The target was an LSM domain-containing protein from Hexamita inflata, possibly a single domain of it, and the binder was a nanobody.

Target sequence: MPSNHDYLRNPQLQTYKNRECKIQLTNDLIVTGTISDYDTFMNVTVTNCTDSEGNTFQSAVIRGNSIVSIW

Starting nanobody: EVQLVESGGGLVQPGGSLRLSCAASGFTTSIYIMAWFRQAPGKEREGVSGIITGEGDTYYADSVKGRFTISSDNAKNTVYLQMNSLRPEDTAVYYCARVLIFTSPVIRPSWASYWGKGTLVTVSS

In silico complex, binder last:
């Protein structure tokens, strides 16, 4: 995967902070949850999560290089 | 292209130790989540341990906590699983995987994006 995710570090991720979002991953899985934090390594912490297979979990870390899109 | 190659499996007596290695290629500049899974005969593949490389955050299934240690050497693009105090119920094919989601207490196979071919660990007297 090219490292073009470095531009997501600042204003775009801050826009999504503390909002319920859908996150599409590189294996086509979709996670719905609230983005509660992110860091300089492009870790995105998501809470109150549901994946598109119906599994639920309280929190998870997703690497920025695993994300296709957020909306 | 990402490739994952496991090694270090074999036959060992109960109470013994093995160290598994997972050599990754295609990852040169990013921090990623790696995990070990295992599949015993007649059972579903289950998450064993996971790590966020570079940061050192780790996860262990309850069944292996205190006996297994995951670690990474980012300079070698390699992740290790040190398995101590092995028991017959640890017998399984062990797979390394790149995983997209890191959480506790469980890492699910559906969260993997790439799989290795596996290495067999047999614990038997």
């Amino acid at each position: 995967m090219p490292s073009n995710h470095d531009y997501l570090r600042n204003p775009q991720l801050q826009t999504y902070k503390n909002r319920e979002c859908k996150i599409q991953l590189t294996n086509d899985l979709i996670v719905t949850g609230t983005i509660s934090d992110y860091d300089t390594f492009m870790n995105v912490t998501v809470t109150n999560c549901t994946d598109s297979e119906g599994n639920t979990f309280q929190s998870a870390v997703i690497r920025g290089n695993s994300i296709v899109s957020i909306w | 292209e990402v490739q994952l190659v496991e090694s270090g499996g074999g036959l060992v007596q109960p109470g013994g130790s093995l160290r598994l290695s997972c050599a990754a290629s295609g990852f040169t500049t990013s921090i990623y989540i790696m995990a070990w899974f295992r599949q015993a005969p007649g059972k579903e593949r289950e998450g064993v341990s996971g790590i966020i490389t570079g940061e050192g955050d780790t996860y262990y299934a309850d069944s292996v906590k205190g006996r297994f240690t995951i670690s990474s050497d980012n300079a070698k693009n390699t992740v290790y699983l040190q398995m101590n105090s092995l028991r017959p119920e640890d017998t399984a094919v062990y797979y390394c995987a790149r995983v997209l989601i890191f959480t506790s207490p469980v890492i699910r196979p559906s969260w993997a994006s790439y799989w290795g071919k596996g290495t067999l660990v047999t614990v038997s007297s």

The site lay mainly on target strands, including L25, L29, F57 and S59 to I62, with neighboring residues such as N27, E53 and R63 in loops and N65 and S66 in a helix. Nanobody numbering ran sequentially along the chain. All structures and binding outcomes were computed, and none was checked by experiment. The starting nanobody, which had no reliable pose on the target, was the initial baseline.

The first candidate carried I101→F in CDR3, where no contacts could yet be assigned. It came out behind in the prediction. The aromatic version also lacked a reliable pose, leaving no structural explanation.

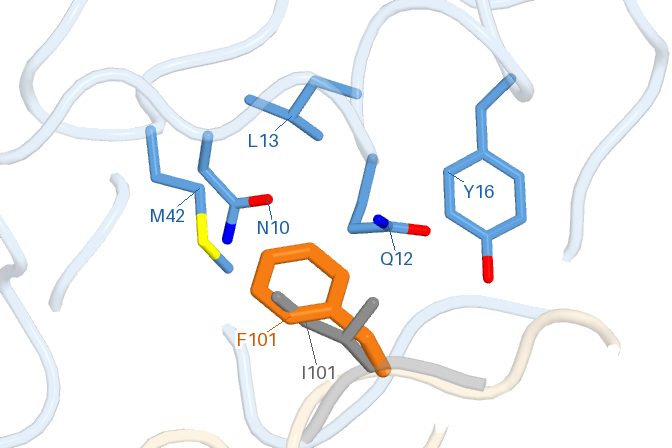
I101→F near target L13, Y16 and M42, with the old binder laid onto the new pose (old side chain gray, new orange, target blue). Here and below, any dashes link polar atoms that lie close in one sampled model; a bond that most other predictions lack is treated as absent in the text.

T103→S/A112→N changed two more CDR3 residues without known partners. The prediction put this pair behind as well. Its placement remained uncertain, so contacts could not say why.

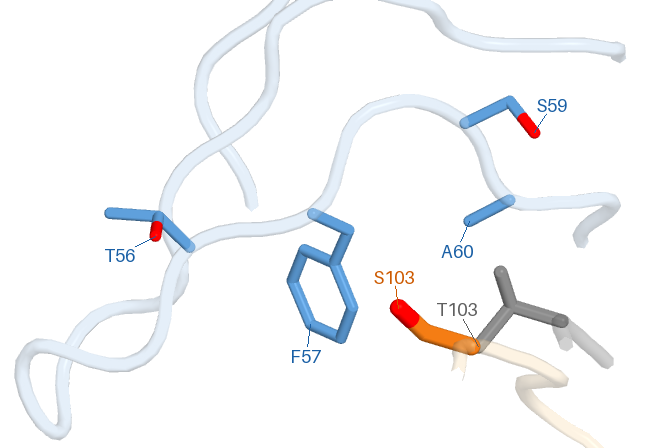
T103→S with target T56, F57, S59 and A60.

T103→S was then made alone in the still unplaced starting nanobody. It came out far ahead in the prediction and became the baseline. A defined pose emerged, with S103 hydrogen-bonding to the backbone of target S59 and resting against A60. Serine keeps threonine's hydroxyl but drops its methyl, which may have eased the fit against this strand. The comparison also implicated A112→N in the previous result.

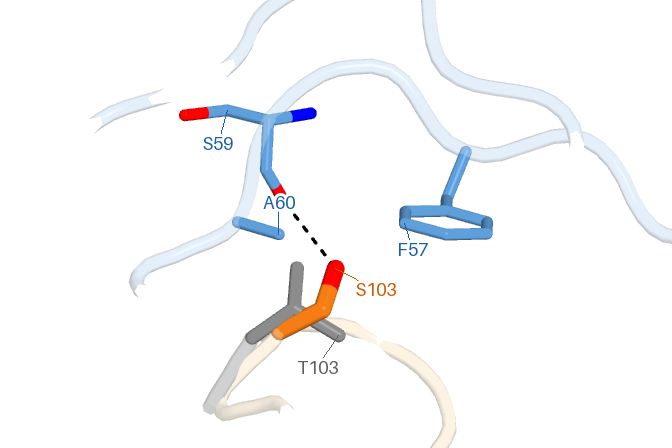
T103→S with target F57, S59 and A60.

I101→F/F102→K/W111→E altered three CDR3 residues. I101 had packed against target L25, F57 and I62, F102 had paired backbones with V61, and W111 had lain on F57 while hydrogen-bonding to D51. The candidate fell far behind in the prediction, losing its defined pose. Trading aromatics for charges beside a hydrophobic patch was a plausible cause, especially with glutamate near acidic D51, though no mutation was isolated.

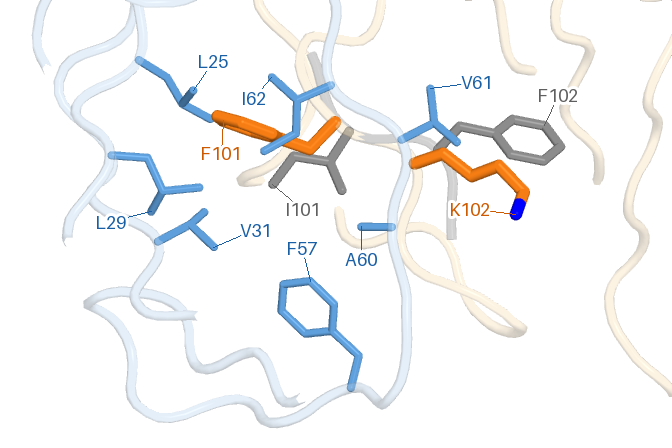
I101→F and F102→K laid onto the earlier pose, with target L25, F57, V61 and I62.

In R98→T/P105→E/S113→D, only R98 had touched the target, grazing N65 and S66. This candidate came out ahead in the prediction, and all three mutations entered the baseline. E105 lay against target F57 and Q58 and hydrogen-bonded to the backbone of Q58 and S59. T98 made no lasting contact, and D113 brushed T26 and N27. Binder T29 gained a hydrogen bond to target N65, while I101 left F57 and S103 left A60. Better engagement of the strand probably helped, as might reduced positive charge near target R63.

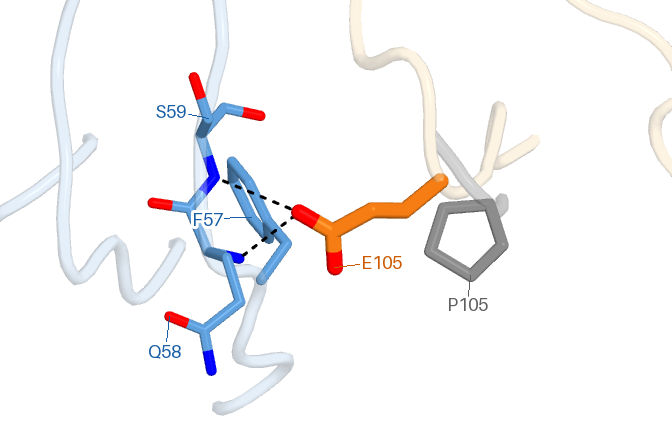
P105→E with target F57, Q58 and S59.

I33→P/S103→L replaced a CDR1 residue resting on target R63 and the serine bonded to S59. In the prediction it landed far behind. P33 still touched R63, and L103 packed on target F57 and A60, but leucine's side chain could not supply a hydrogen bond. Binder E105 lost its packing and T29 its bond to target N65, suggesting that leucine's bulk or proline's rigidity had shifted the loops.

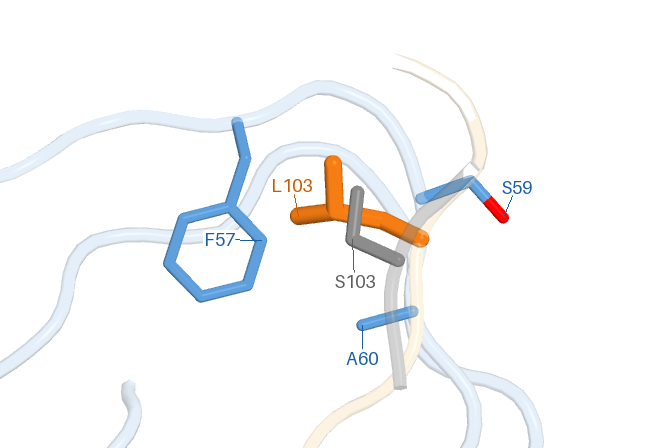
S103→L with target F57, S59 and A60.

Before I31→T/A112→R, I31 had packed on target R63 and A112 had only skimmed N27. The pair came out far behind in the prediction. R112 formed a salt bridge with target E53, bonded to the N27 backbone and packed on N27 and L29, while T31 made only glancing contacts. However, hydrogen bonds from binder T29, S110 and W111 disappeared. The new salt bridge apparently did not repay the disruption around it.

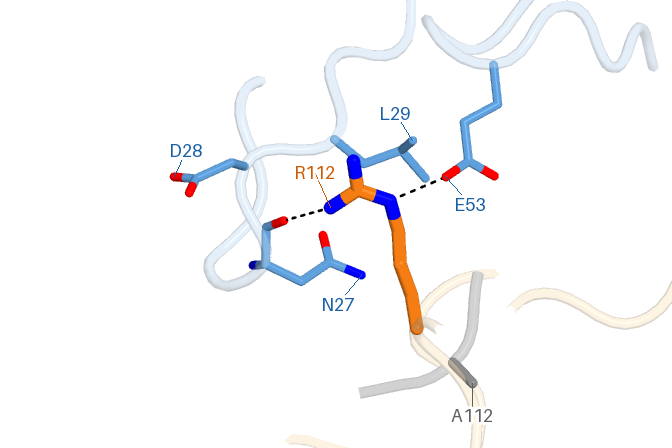
A112→R with target N27, D28, L29 and E53.

I31→R/I33→Y/S103→R enlarged both isoleucines on target R63 and the serine at S59. The prediction placed it behind. R31 reached target F41, Y33 covered V61 to R63, and R103 kept the S59 bond while packing more widely. Binder V99, L100 and D113 gained polar contacts with R63, but T29 lost N65, and E105 lost its F57 packing and Q58 bond. The larger residues may have displaced useful neighbors.

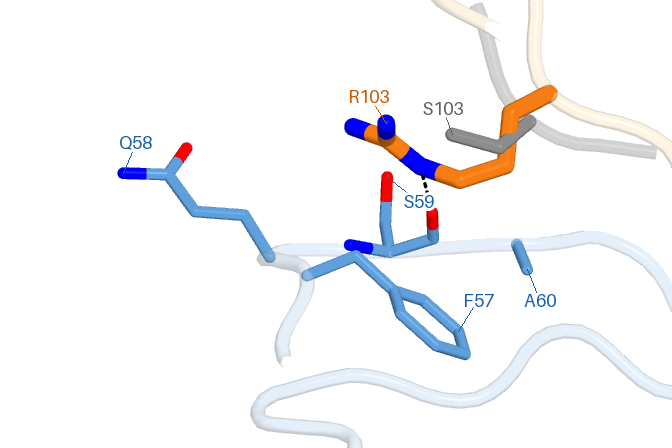
S103→R with target F57, Q58, S59 and A60.

V99→G/R108→L changed a valine with no lasting target contact and an arginine lying against target N55. It moved ahead in the prediction, and both mutations joined the baseline. L108 kept the N55 contact without the charge. The backbones of G99 and L100 hydrogen-bonded to target R63, and binder Y32 settled against N43 and V61. Glycine's flexibility may have helped CDR3 lie along the target, although its contribution could not be separated from leucine's.

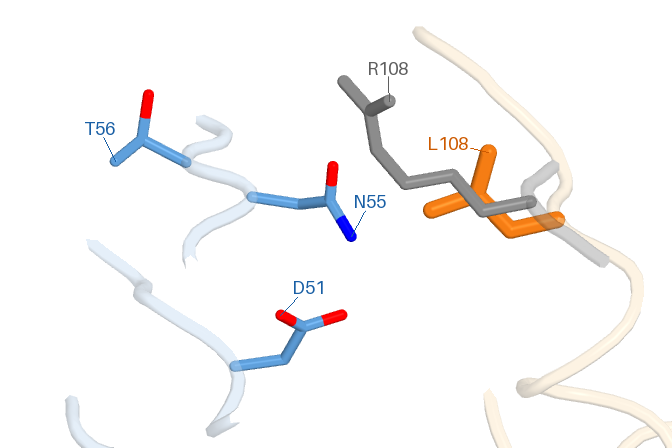
R108→L with target D51, N55 and T56.

L100→F was tested alone, at a residue that packed on target L25, N27 and S66 and paired backbones with R63. It came out behind in the prediction. F100 kept the same partners, so the contacts did not explain the loss, though a rigid ring may have fitted less comfortably than leucine.

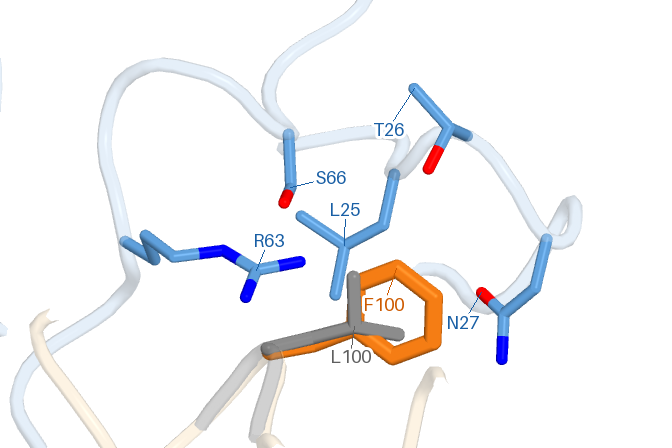
L100→F with target L25, T26, N27, R63 and S66.

Y32→L/E105→S/I107→L involved the tyrosine on target N43, V61 and R63, the glutamate along F57 to S59, and an isoleucine with no steady partner. This candidate trailed far behind in the prediction and could not be placed reliably. Serine was probably too short to reproduce E105's contacts, but the other mutations may have contributed.

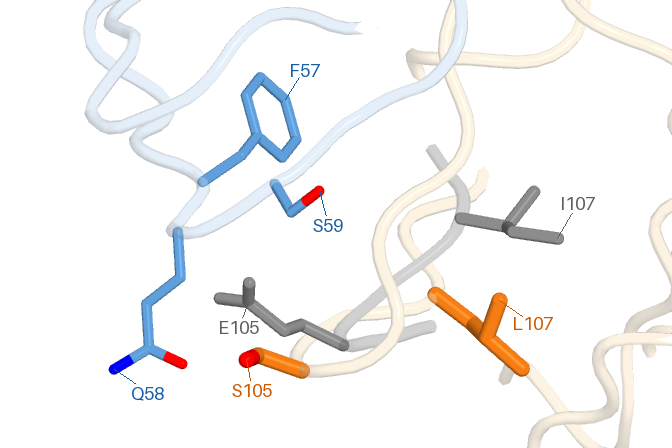
E105→S and I107→L with target F57, Q58 and S59.

Y32→N by itself removed the ring that covered target N43, V61 and R63. The prediction left it behind the baseline. N32 made no lasting contact, binder T29 lost its bond to target N65, and I33 came off R63. A loosening of CDR1 beyond the mutated position was one possible reason.

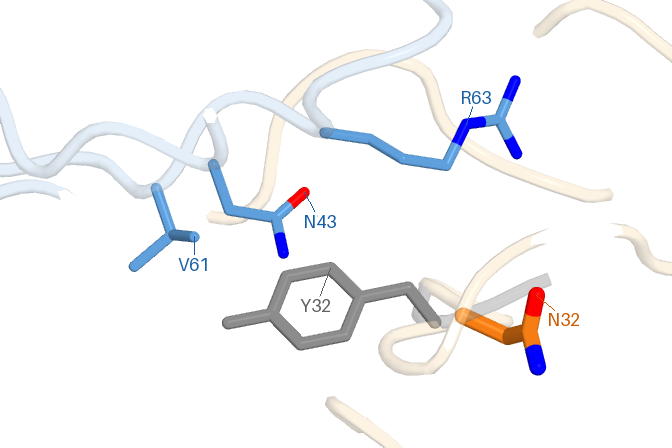
Y32→N with target N43, V61 and R63.

G99→T/L100→F/W111→Y changed the two residues bonded through their backbones to target R63, plus the tryptophan at D51 and F57. It also came out behind in the prediction. The R63 bonds survived, showing that they did not require glycine, and Y111 kept tryptophan's partners while adding target L29. Binder S103 and V106 gained packing on F57, but S103 and E105 both lost their bonds to S59. That loss, or the already unfavorable L100→F, could have accounted for the result.

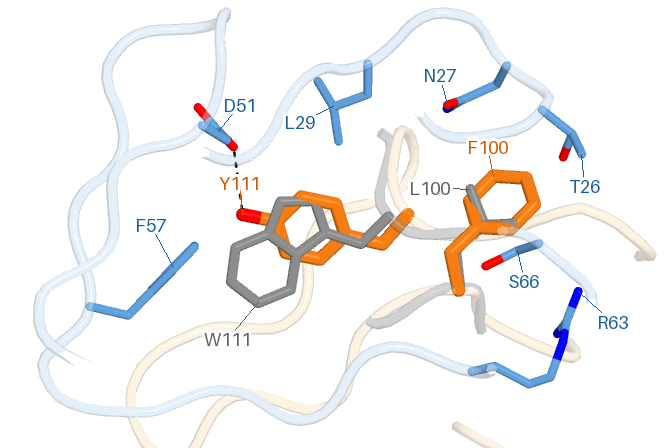
L100→F and W111→Y with target N27, L29, D51, F57, R63 and S66.

Y32→N/I33→R/G99→Q replaced three residues that all contacted target R63. The predicted outcome was far behind. R33 bonded to the backbone of target V61 but put its positive charge beside R63. N32 only grazed R63, Q99 lost its bond, and binder T29 and I52 came off target N65 and V61, respectively. Charge repulsion likely compounded the cost of Y32→N.

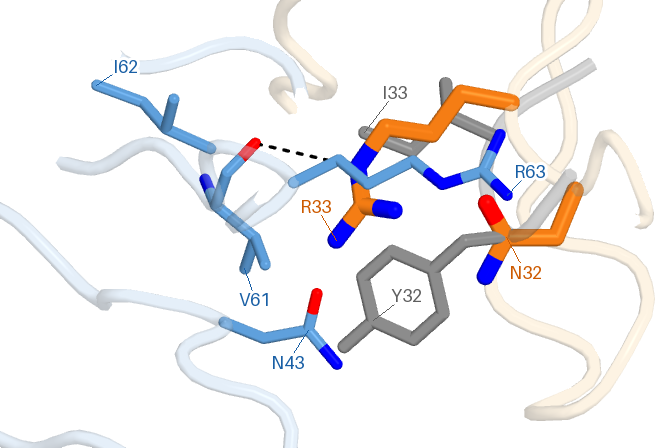
I33→R and Y32→N with target N43, V61, I62 and R63.

S103→A/S110→I/D113→R removed three polar side chains. S103 had bonded to target S59, S110 to E53 and, through its backbone, N27, and D113 had by now formed a salt bridge with R63. The candidate dropped far behind in the prediction. A103 merely packed on target A60, I110 kept the N27 bond but only packed on L29 and E53, and R113 brushed T26. Binder G99 and E105 also lost bonds to R63 and S59, respectively. Nonpolar contact seemed a poor substitute for these interactions, and the charge reversal probably added to the cost.

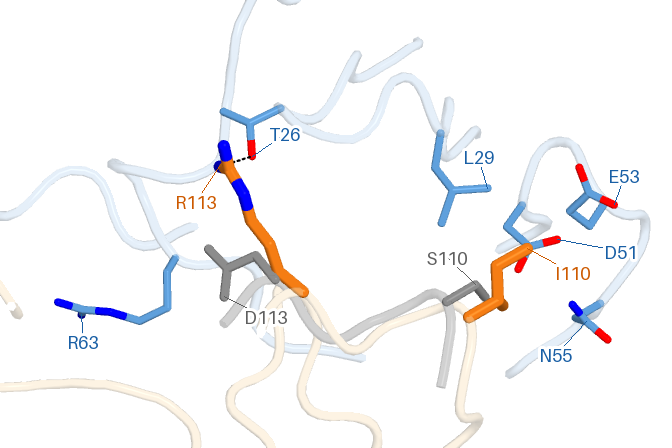
S110→I and D113→R with target T26, L29, E53 and R63.

For F102→L/E105→R/S110→A, the old partners were the backbone of target V61, the F57 to S59 stretch, and N27 and E53, respectively. The prediction put it far behind, with no dependable pose. Leucine could in principle keep a backbone bond, so reversing the charge at 105 and deleting the hydroxyl at 110 were plausible but unproven causes.

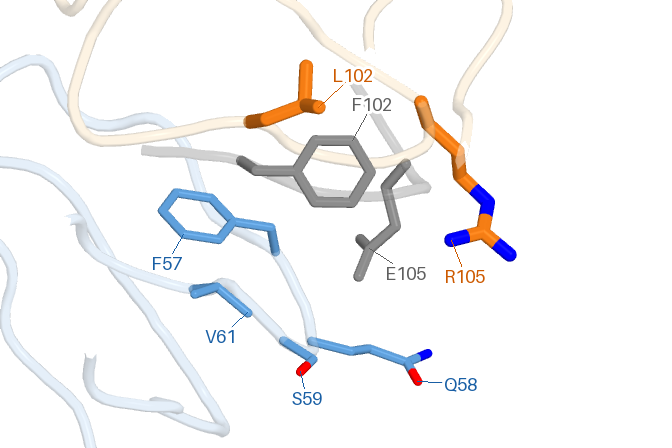
E105→R and F102→L laid onto the earlier pose, with target F57, Q58, S59 and V61.

Y32→S again removed the ring from target N43, V61 and R63. It came out about level in the prediction, and the baseline was retained. S32 had no steady partner and binder T29 lost target N65, but I33 stayed on R63. Tyrosine's packing therefore appeared dispensable, and the cost of asparagine may have come from disturbing I33.

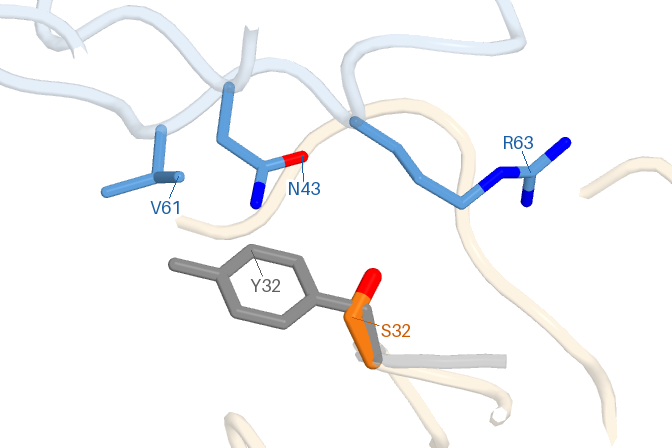
Y32→S with target N43, V61 and R63.

I31→W/S110→Y put large aromatics in place of an isoleucine now just grazing target R63 and the serine bonded to N27 and E53. It came out far behind in the prediction and had no reliable placement. Either ring might have crowded the interface, and tyrosine would have held its hydroxyl much farther out than serine did.

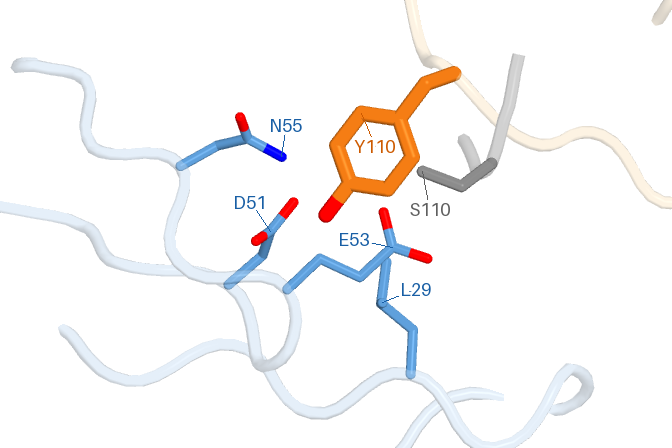
S110→Y laid onto the earlier pose, with target L29, D51, E53 and N55.

G99→W/L100→N altered both backbone partners of target R63, including the leucine packed on L25, N27 and S66. In the prediction this pair fell far behind, again without a defined pose. Tryptophan may have obstructed the close approach to R63, while polar asparagine would have been a poor partner for L25.

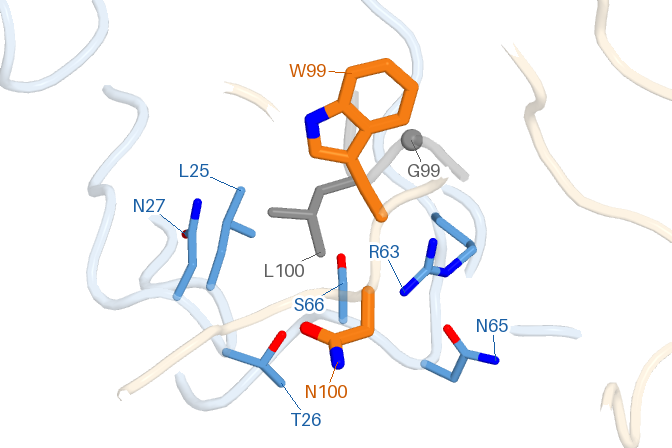
L100→N and G99→W laid onto the earlier pose, with target L25, N27, R63 and S66.

The best design overall carried R98→T/V99→G/T103→S/P105→E/R108→L/S113→D. It came out far ahead of the starting nanobody in the prediction, with a confidently modeled interface.

Final nanobody: EVQLVESGGGLVQPGGSLRLSCAASGFTTSIYIMAWFRQAPGKEREGVSGIITGEGDTYYADSVKGRFTISSDNAKNTVYLQMNSLRPEDTAVYYCATGLIFSSEVILPSWADYWGKGTLVTVSS

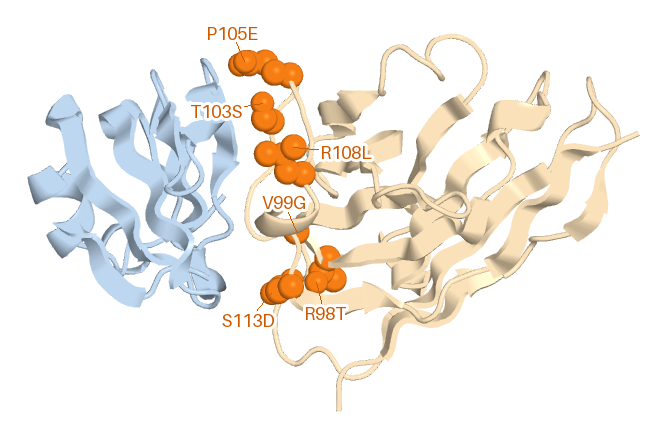
The final complex, with the target pale blue, the binder pale orange and side chains that differ from the start as orange spheres.

The predictions favored a CDR3 lying along the target's S59 to R63 stretch, with the backbones of binder G99, L100 and F102 bonded to R63 and V61. Serine at 103 had the clearest individual support, and it shared the target backbone near S59 with glutamate at 105. Aliphatic residues at 100 and 101 covered target L25, and leucine at 108 rested on N55. A small hydroxyl at 110 suited E53, an aromatic hydrogen-bond donor at 111 suited F57 and D51, and an acid at 113 complemented R63. Outside CDR3, binder T29 bonded to target N65, I33 packed on R63 and I52 on V61, while position 32 accepted tyrosine or serine better than asparagine.

The predictions disfavored phenylalanine at 100 and the substitutions tried at 112. They also argued against bulk at 99, 103 and 110 and positive charge near target R63, although that evidence came from combined mutations. Added packing or a new salt bridge was not favored when it came at the expense of existing hydrogen bonds.